Binder design against a bacterial YHS domain-containing protein

The target was a bacterial YHS domain-containing protein: MRLLSFILLALFTISITAQKTDYNLKKGYVAEGFDVTEYFNNKAIEGNKEFTTTYDGAKFKFASETNLQAFIKTPEKFVPQYGGYCAYAIADKGKKVSIDPETFEIRDGKLYLFYNSWGVNTLEKWNEEGAATLKKKADIEWKTVRNKH

The starting minibinder was: QSAESIAKRERSKRMKELSFEVYQRGAQEFAENHDEIIDELIEADGEFTDPEEIKDLKEDIRQDEIDYEILMGLQ

Modelled complex:
């Protein structure tokens, strides 16, 4: 009877986590291991493996103990929009595309990351085509693709 | 900034440069498969000798090609 109770509790826990956000974990960390708190200081700074945490099943890396503790206190403030996938690609294509961790924008208190490779800078496209309009479209498109898979 | 952090940033910049060279050469040669171009450029570059790092670099370059095709509407 107690073994069956543990199995039922474990199955219930698994069901609760089935609706997880899909995060871009290229190189094992959100934002390729860049410190998500430093973007809010307008800096793209690589984290240190000594200062890591897991939030919502995704690993994050920080440049200092102070930054790690700030994240732990209020993680939703710093987590990049759209799972850390390219905001332009979500808006324009509804597709999950990788990012350059040095190509970012803070808009309305939120972190957005962008693809910038192969001669294509999607932050430039985002600004040229109208970031406010594309943000609204990305928010809608993300609901369709945000779940893992 | 630590020496390790600076080295990782420089390596990331080098990866982006190699990715762009693969793109340019693939376009110039009308290549359908970039694997041979990737192998030639990595060998000629000579900066990447660790097999695990080379494997990661190849995966990154191939992912950049996939991402580019999505962004340009080629899928």
């Amino acid at each position: 009877m107690r073994l069956l109770s543990f199995i039922l509790l474990a199955l219930f826990t698994i069901s609760i986590t089935a609706q997880k956000t899909d995060y871009n974990l290229k190189k094992g960390y959100v934002a390729e291991g860049f410190d998500v708190t430093e973007y809010f200081n307008n800096k793209a700074i690589e984290g240190n493996k000594e200062f890591t945490t897991t939030y919502d099943g995704a690993k994050f890396k920080f440049a200092s103990e102070t930054n790690l503790q700030a994240f732990i206190k209020t993680p939703e403030k710093f987590v990049p929009q759209y799972g850390g996938y390219c905001a332009y690609a979500i808006a324009d294509k509804g597709k999950k595309v990788s990012i350059d961790p040095e190509t970012f924008e803070i808009r309305d208190g939120k972190l957005y990351l962008f693809y910038n490779s192969w001669g294509v800078n999607t932050l430039e496209k985002w600004n040229e085509e109208g970031a406010a309009t594309l943000k609204k479209k990305a928010d809608i498109e993300w609901k369709t693709v945000r779940n893992k898979h | 900034q630590s020496a390790e952090s600076i080295a990782k940033r420089e390596r990331s910049k080098r990866m982006k440069e190699l990715s762009f060279e693969v793109y340019q050469r693939g376009a110039q040669e009308f290549a359908e498969n970039h694997d041979e171009i990737i192998d030639e450029l990595i060998e000629a570059d000579g900066e990447f000798t660790d097999p695990e790092e080379i494997k990661d670099l190849k995966e990154d370059i191939r992912q950049d090609e996939i991402d580019y095709e999505i962004l340009m509407g080629l899928q």

All structures and binding effects described here came from computation, not from measurement.

1. Swapping D67I and Y68S into the starting binder, the first template, made predicted affinity far lower. D67 had hydrogen-bonded to the side chain and backbone of target S98, while Y68 had lain against target W118 and V120. Isoleucine cannot make those bonds, and serine covers little of an aromatic ring, so either loss could have mattered. The variant could not be placed reliably on the target and was dropped.

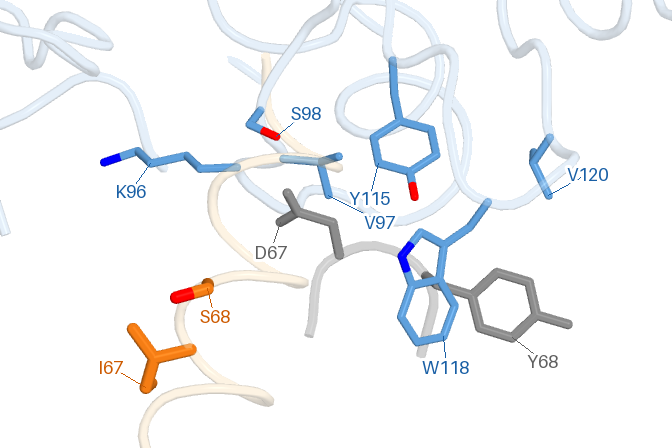
D67I and Y68S overlaid on the earlier pose near target S98, W118 and V120, with old side chains gray, new ones orange and target residues blue. These views use one predicted model apiece and draw its polar contacts as dashes; the text goes by what most predictions agree on, which may be fewer bonds.

2. The variant with L18K and Y23P, both in helix 1, was predicted to bind more tightly and became the template. Position 18 had no stable target contact before or after, and proline gave up the tyrosine's packing against target W118. Binder S5 gained a hydrogen bond to target E46, and binder R9 met target F34, although binder K8 came near the like-charged target K27. Contacts at the swapped positions did not explain the gain.

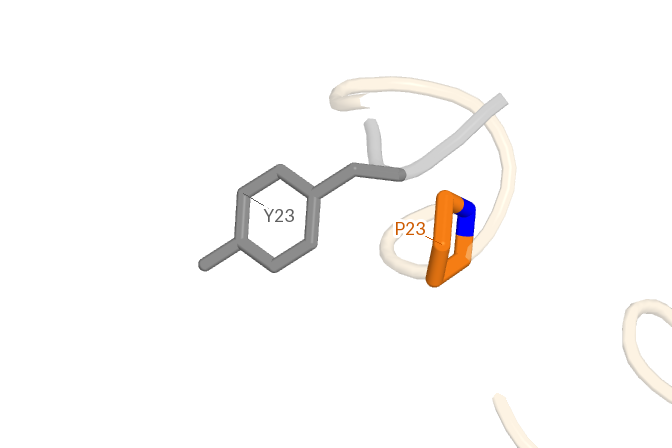
Y23P, with the old binder overlaid on the new pose and no target residue close enough to draw.

3. With E65M and I70L in helix 3, the modelled interaction got weaker, and the template stayed. Methionine still rested on target W118, while leucine kept target K95 and V97 but lost K93. The backbone hydrogen bond between binder K16 and target W118 also disappeared. Neither swap could be blamed alone.

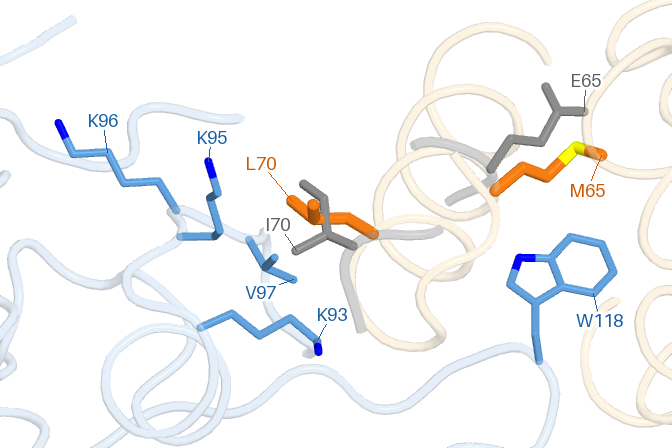
I70L and E65M beside target K93, K95, V97 and W118.

4. D64Y, in helix 3, was computed to be unfavorable and was discarded. Aspartate had hydrogen-bonded to target Y115 and S117 while touching W118. Tyrosine lay against the first two and made a backbone hydrogen bond with Y115, but lost the S117 bond and the W118 contact. This spot probably suited a short hydrogen-bond acceptor better than a bulky ring.

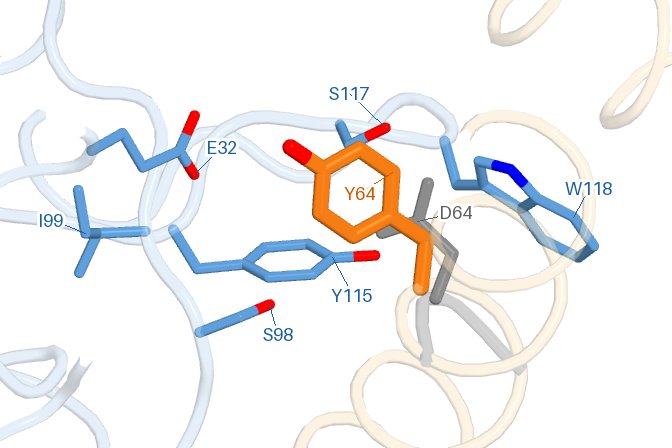
D64Y among target Y115, S117 and W118.

5. Predicted affinity was lower with F20V in helix 1 and E65D in helix 3, so neither was kept. Both shorter side chains still reached target W118, though perhaps they enclosed it less well. Binder K16 also lost its backbone bond with that tryptophan, and binder D56 its salt bridge to target K27.

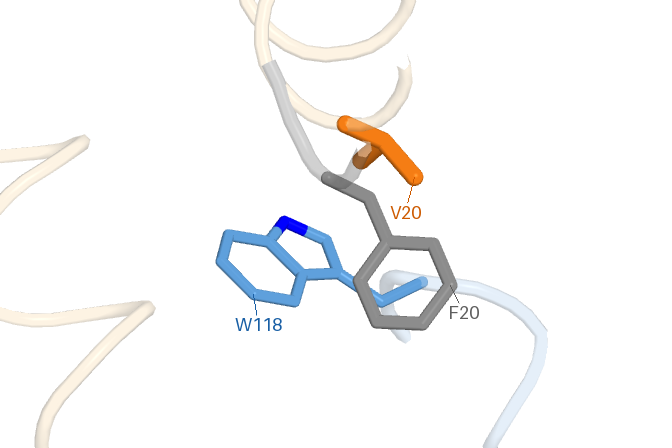
F20V next to target W118.

6. Pairing D67E with I70L weakened the modelled interaction, leaving the template in place. Glutamate kept the bond to the backbone of target S98, but lost the one to its side chain and the packing against target Y115. Leaucine only grazed target K93 and V97. Both swaps preserved chemical character, which suggested that length or branching mattered along this part of helix 3.

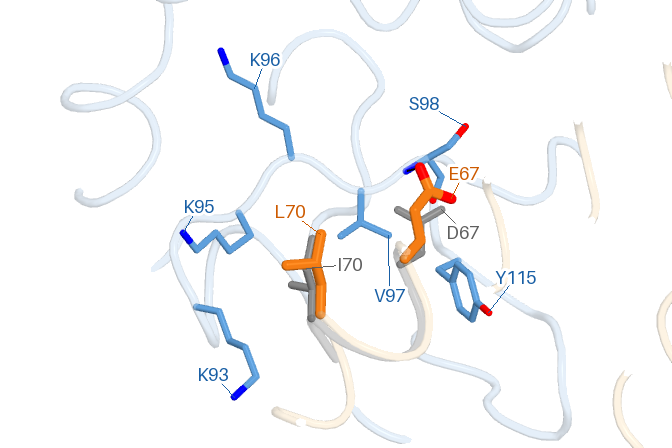
D67E and I70L near target K93, K95, V97, S98 and Y115.

7. E10R left predicted affinity about the same and was not adopted. Neither side chain at this helix 1 position engaged the target consistently, which probably explained why reversing the charge mattered so little.

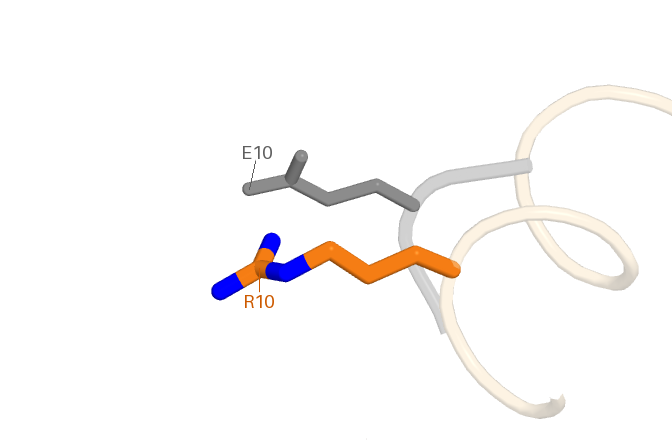
E10R, with no target residue near enough to show.

8. With P23Y, the binder was predicted to bind far more tightly, and this variant, still carrying L18K, became the template. Proline had made no lasting contact, whereas the restored tyrosine packed against target W118, and binder F30 joined it there. The gain plausibly came from aromatic packing around the tryptophan and from relieving helix 1 of a proline, which cannot donate a backbone hydrogen bond.

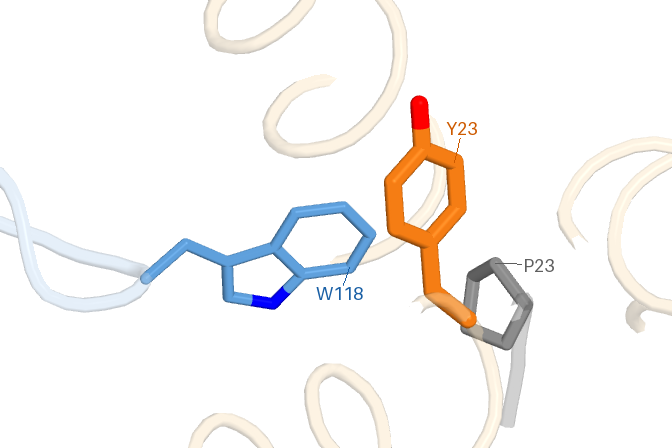
P23Y alongside target W118.

9. S5T, early in helix 1, was computed to be roughly neutral and was not kept. Serine had hydrogen-bonded to target E46, which threonine only brushed, so that bond seemed to contribute little.

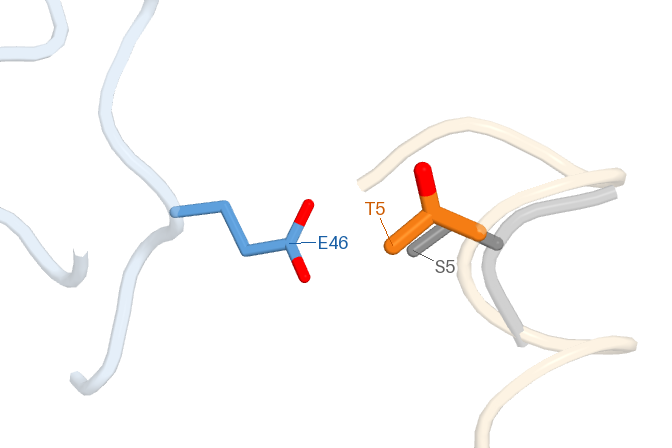
S5T beside target E46.

10. The S5Q variant was predicted to bind about as tightly as the template, which kept its serine. Glutamine preserved the hydrogen bond to target E46, with no evident benefit from its longer reach.

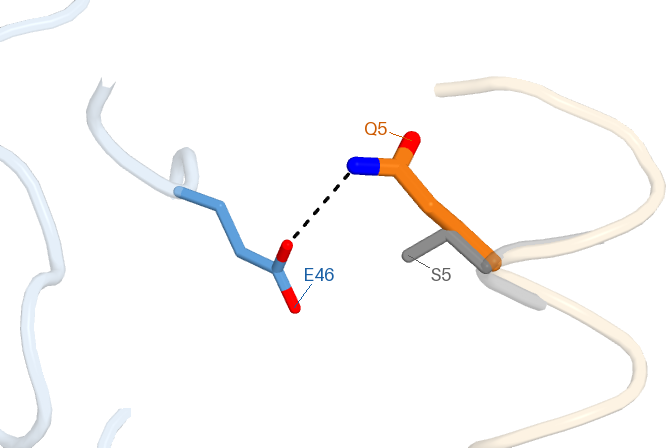
S5Q beside target E46.

11. D56W, in helix 3, hardly changed the strength of the modelled interaction and was set aside. Tryptophan still leaned on target K27 but could not form the aspartate's salt bridge. Either the ion pair was worth little, or a ring against the lysine's hydrocarbon stem made up for it.

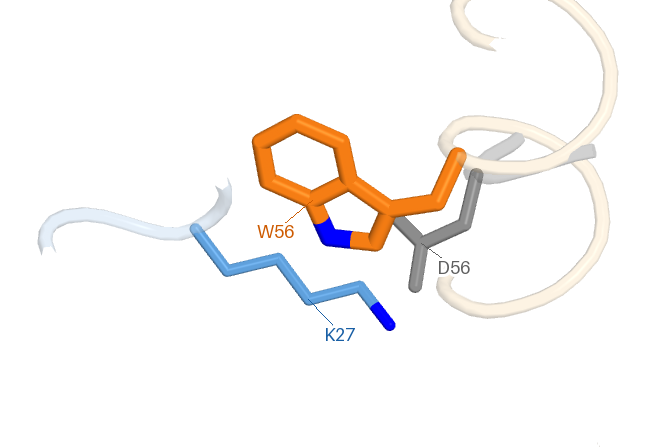
D56W next to target K27.

12. Predicted affinity was much lower with F30I and I70M, and both were dropped. In helix 2, isoleucine lost the contact that phenylalanine had made with target W118, while methionine at 70 still lay against target K95 and V97. Binder D67 also stopped packing against target S98. The missing ring was the more obvious suspect, but the swaps were not tested separately.

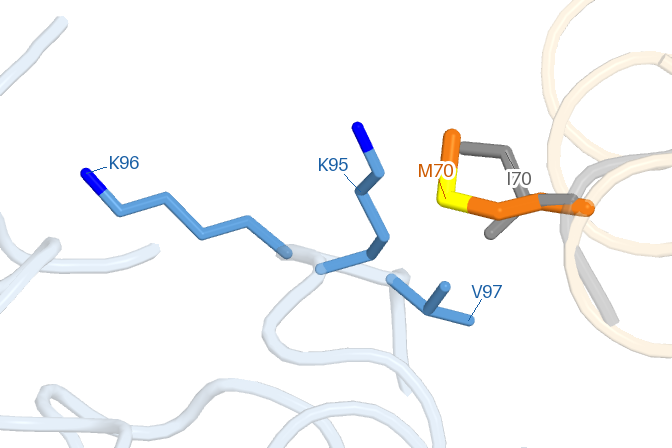
I70M near target K95, K96 and V97.

13. E65Q made no appreciable difference to predicted affinity, so E65 stayed. Glutamine touched target W118 as glutamate had, suggesting that this contact did not need the negative charge.

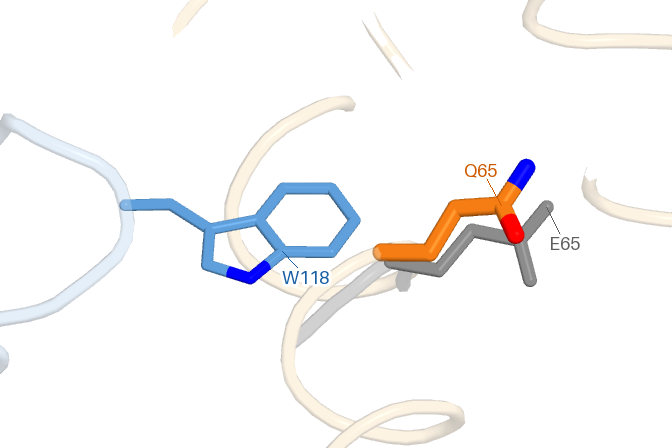
E65Q alongside target W118.

14. A31S, in helix 2, was computed to be about neutral and was not carried forward. Neither small side chain held a contact with the target, so the added hydroxyl had no steady partner there.

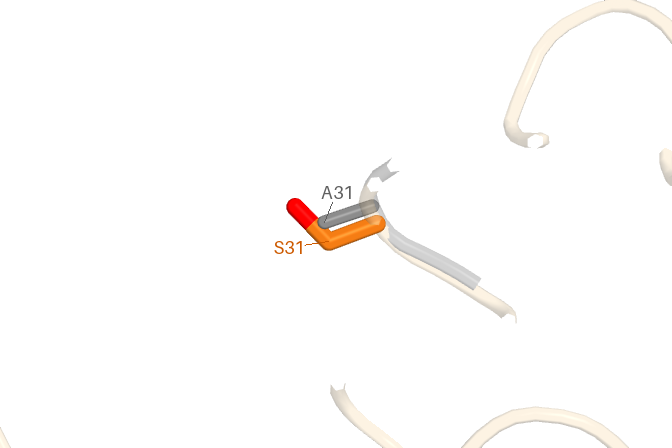
A31S, with no target residue within drawing range.

15. After K16V in helix 1, the modelled interaction was about as strong as before, and the template stood. The hydrogen bond with target W118 survived, presumably because it ran through the backbone and did not require the lysine side chain.

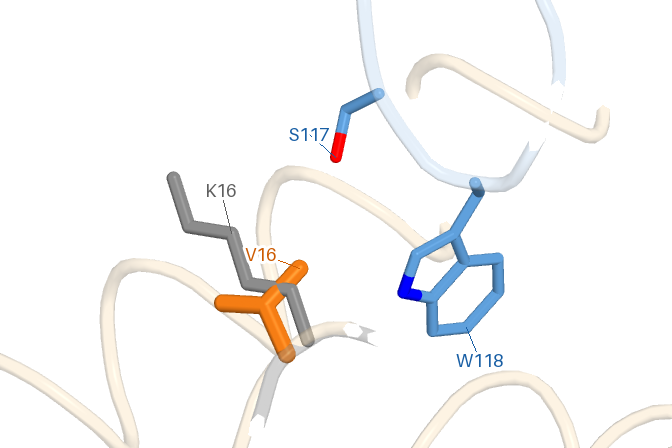
K16V near target S117 and W118.

16. Q1R left predicted affinity essentially level and was not retained. At the binder's N-terminus, glutamine had only skimmed target I45, whereas arginine hydrogen-bonded to the backbone of target A44. A bond from a probably mobile chain end may have been worth little.

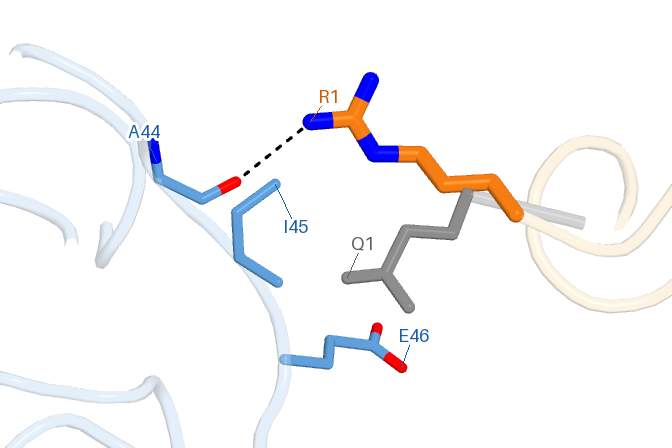
Q1R beside target A44, I45 and E46.

17. The variant with S5K and S19F, both in helix 1, was predicted to bind far more weakly and was rejected. Each swap traded a hydrogen bond for packing, with target E46 at position 5 and target W118 at position 19. Binder F30 also lost contact with W118. The new ring may have crowded the residues around the tryptophan, though the lysine could not be ruled out.

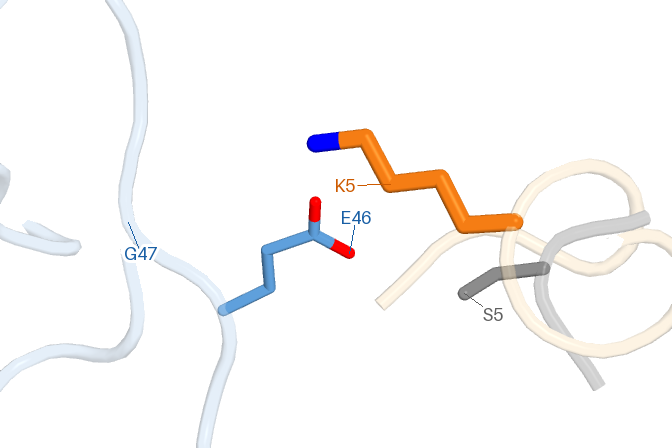
S5K near target E46 and G47.

18. Together, E10Q in helix 1 and I66E in helix 3 had little effect on predicted affinity, and the template remained. Neither position made a persistent target contact before or after, consistent with both lying outside the binding surface.

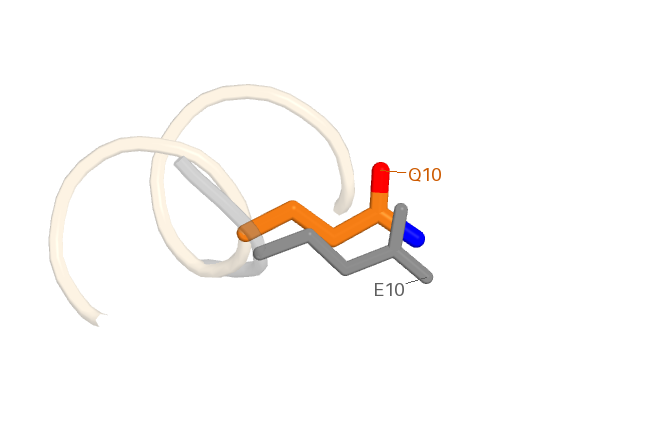
E10Q, with no target residue close enough to appear.

19. S19T was computed to be close to neutral and was not adopted. Threonine lost the serine's hydrogen bond to target W118 and made only glancing contact. That bond therefore seemed dispensable, and any harm from the earlier phenylalanine more likely reflected its bulk.

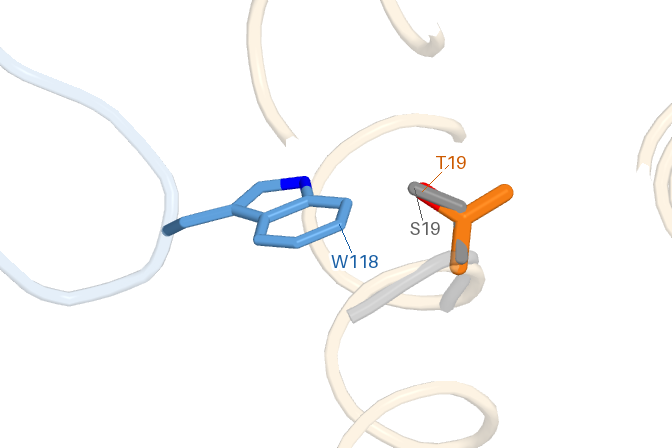
S19T next to target W118.

The best design overall was variant 8: QSAESIAKRERSKRMKEKSFEVYQRGAQEFAENHDEIIDELIEADGEFTDPEEIKDLKEDIRQDEIDYEILMGLQ

It differed from the start only by L18K, since Y23P had been reversed, yet its predicted affinity was far higher and its interface was modelled with confidence. K18 had no stable contact with the target, so direct contacts did not explain the gain. An indirect effect on how the binder's helices sat together was one possibility.

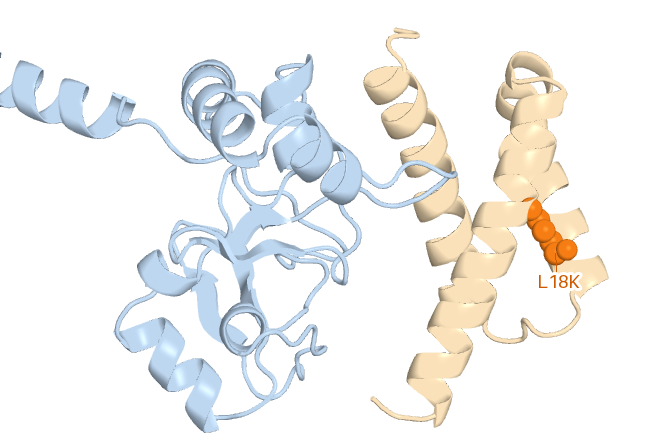
The whole final complex, with the target pale blue, the binder pale orange and the L18K side chain as orange spheres.

The predictions favored a binder that surrounded target W118 with aromatic side chains at 20, 23, 30 and 68, with a small residue at 19 and glutamate or glutamine at 65. Of those rings, only Y23 was tested alone. They also favored short aspartates at 64 and 67, the first bonding to target Y115 and S117 and the second to target S98. Alongside these, binder I70 supplied nonpolar packing against target K95 and V97, as did binder L71 against target Y88, A89, Y115 and T122. Salt bridges linked binder R9 to target E46 and E102 and binder D60 to target K26, though neither position was varied. Away from the interface, lysine was preferred to leucine at 18, while binder positions 1, 10, 16, 31, 56 and 66 tolerated the swaps tried. The predictions argued directly against proline at 23 and tyrosine at 64. Less certainly, because those swaps came in pairs, they argued against shrinking the other aromatics, adding bulk at 19, or replacing D67 or I70.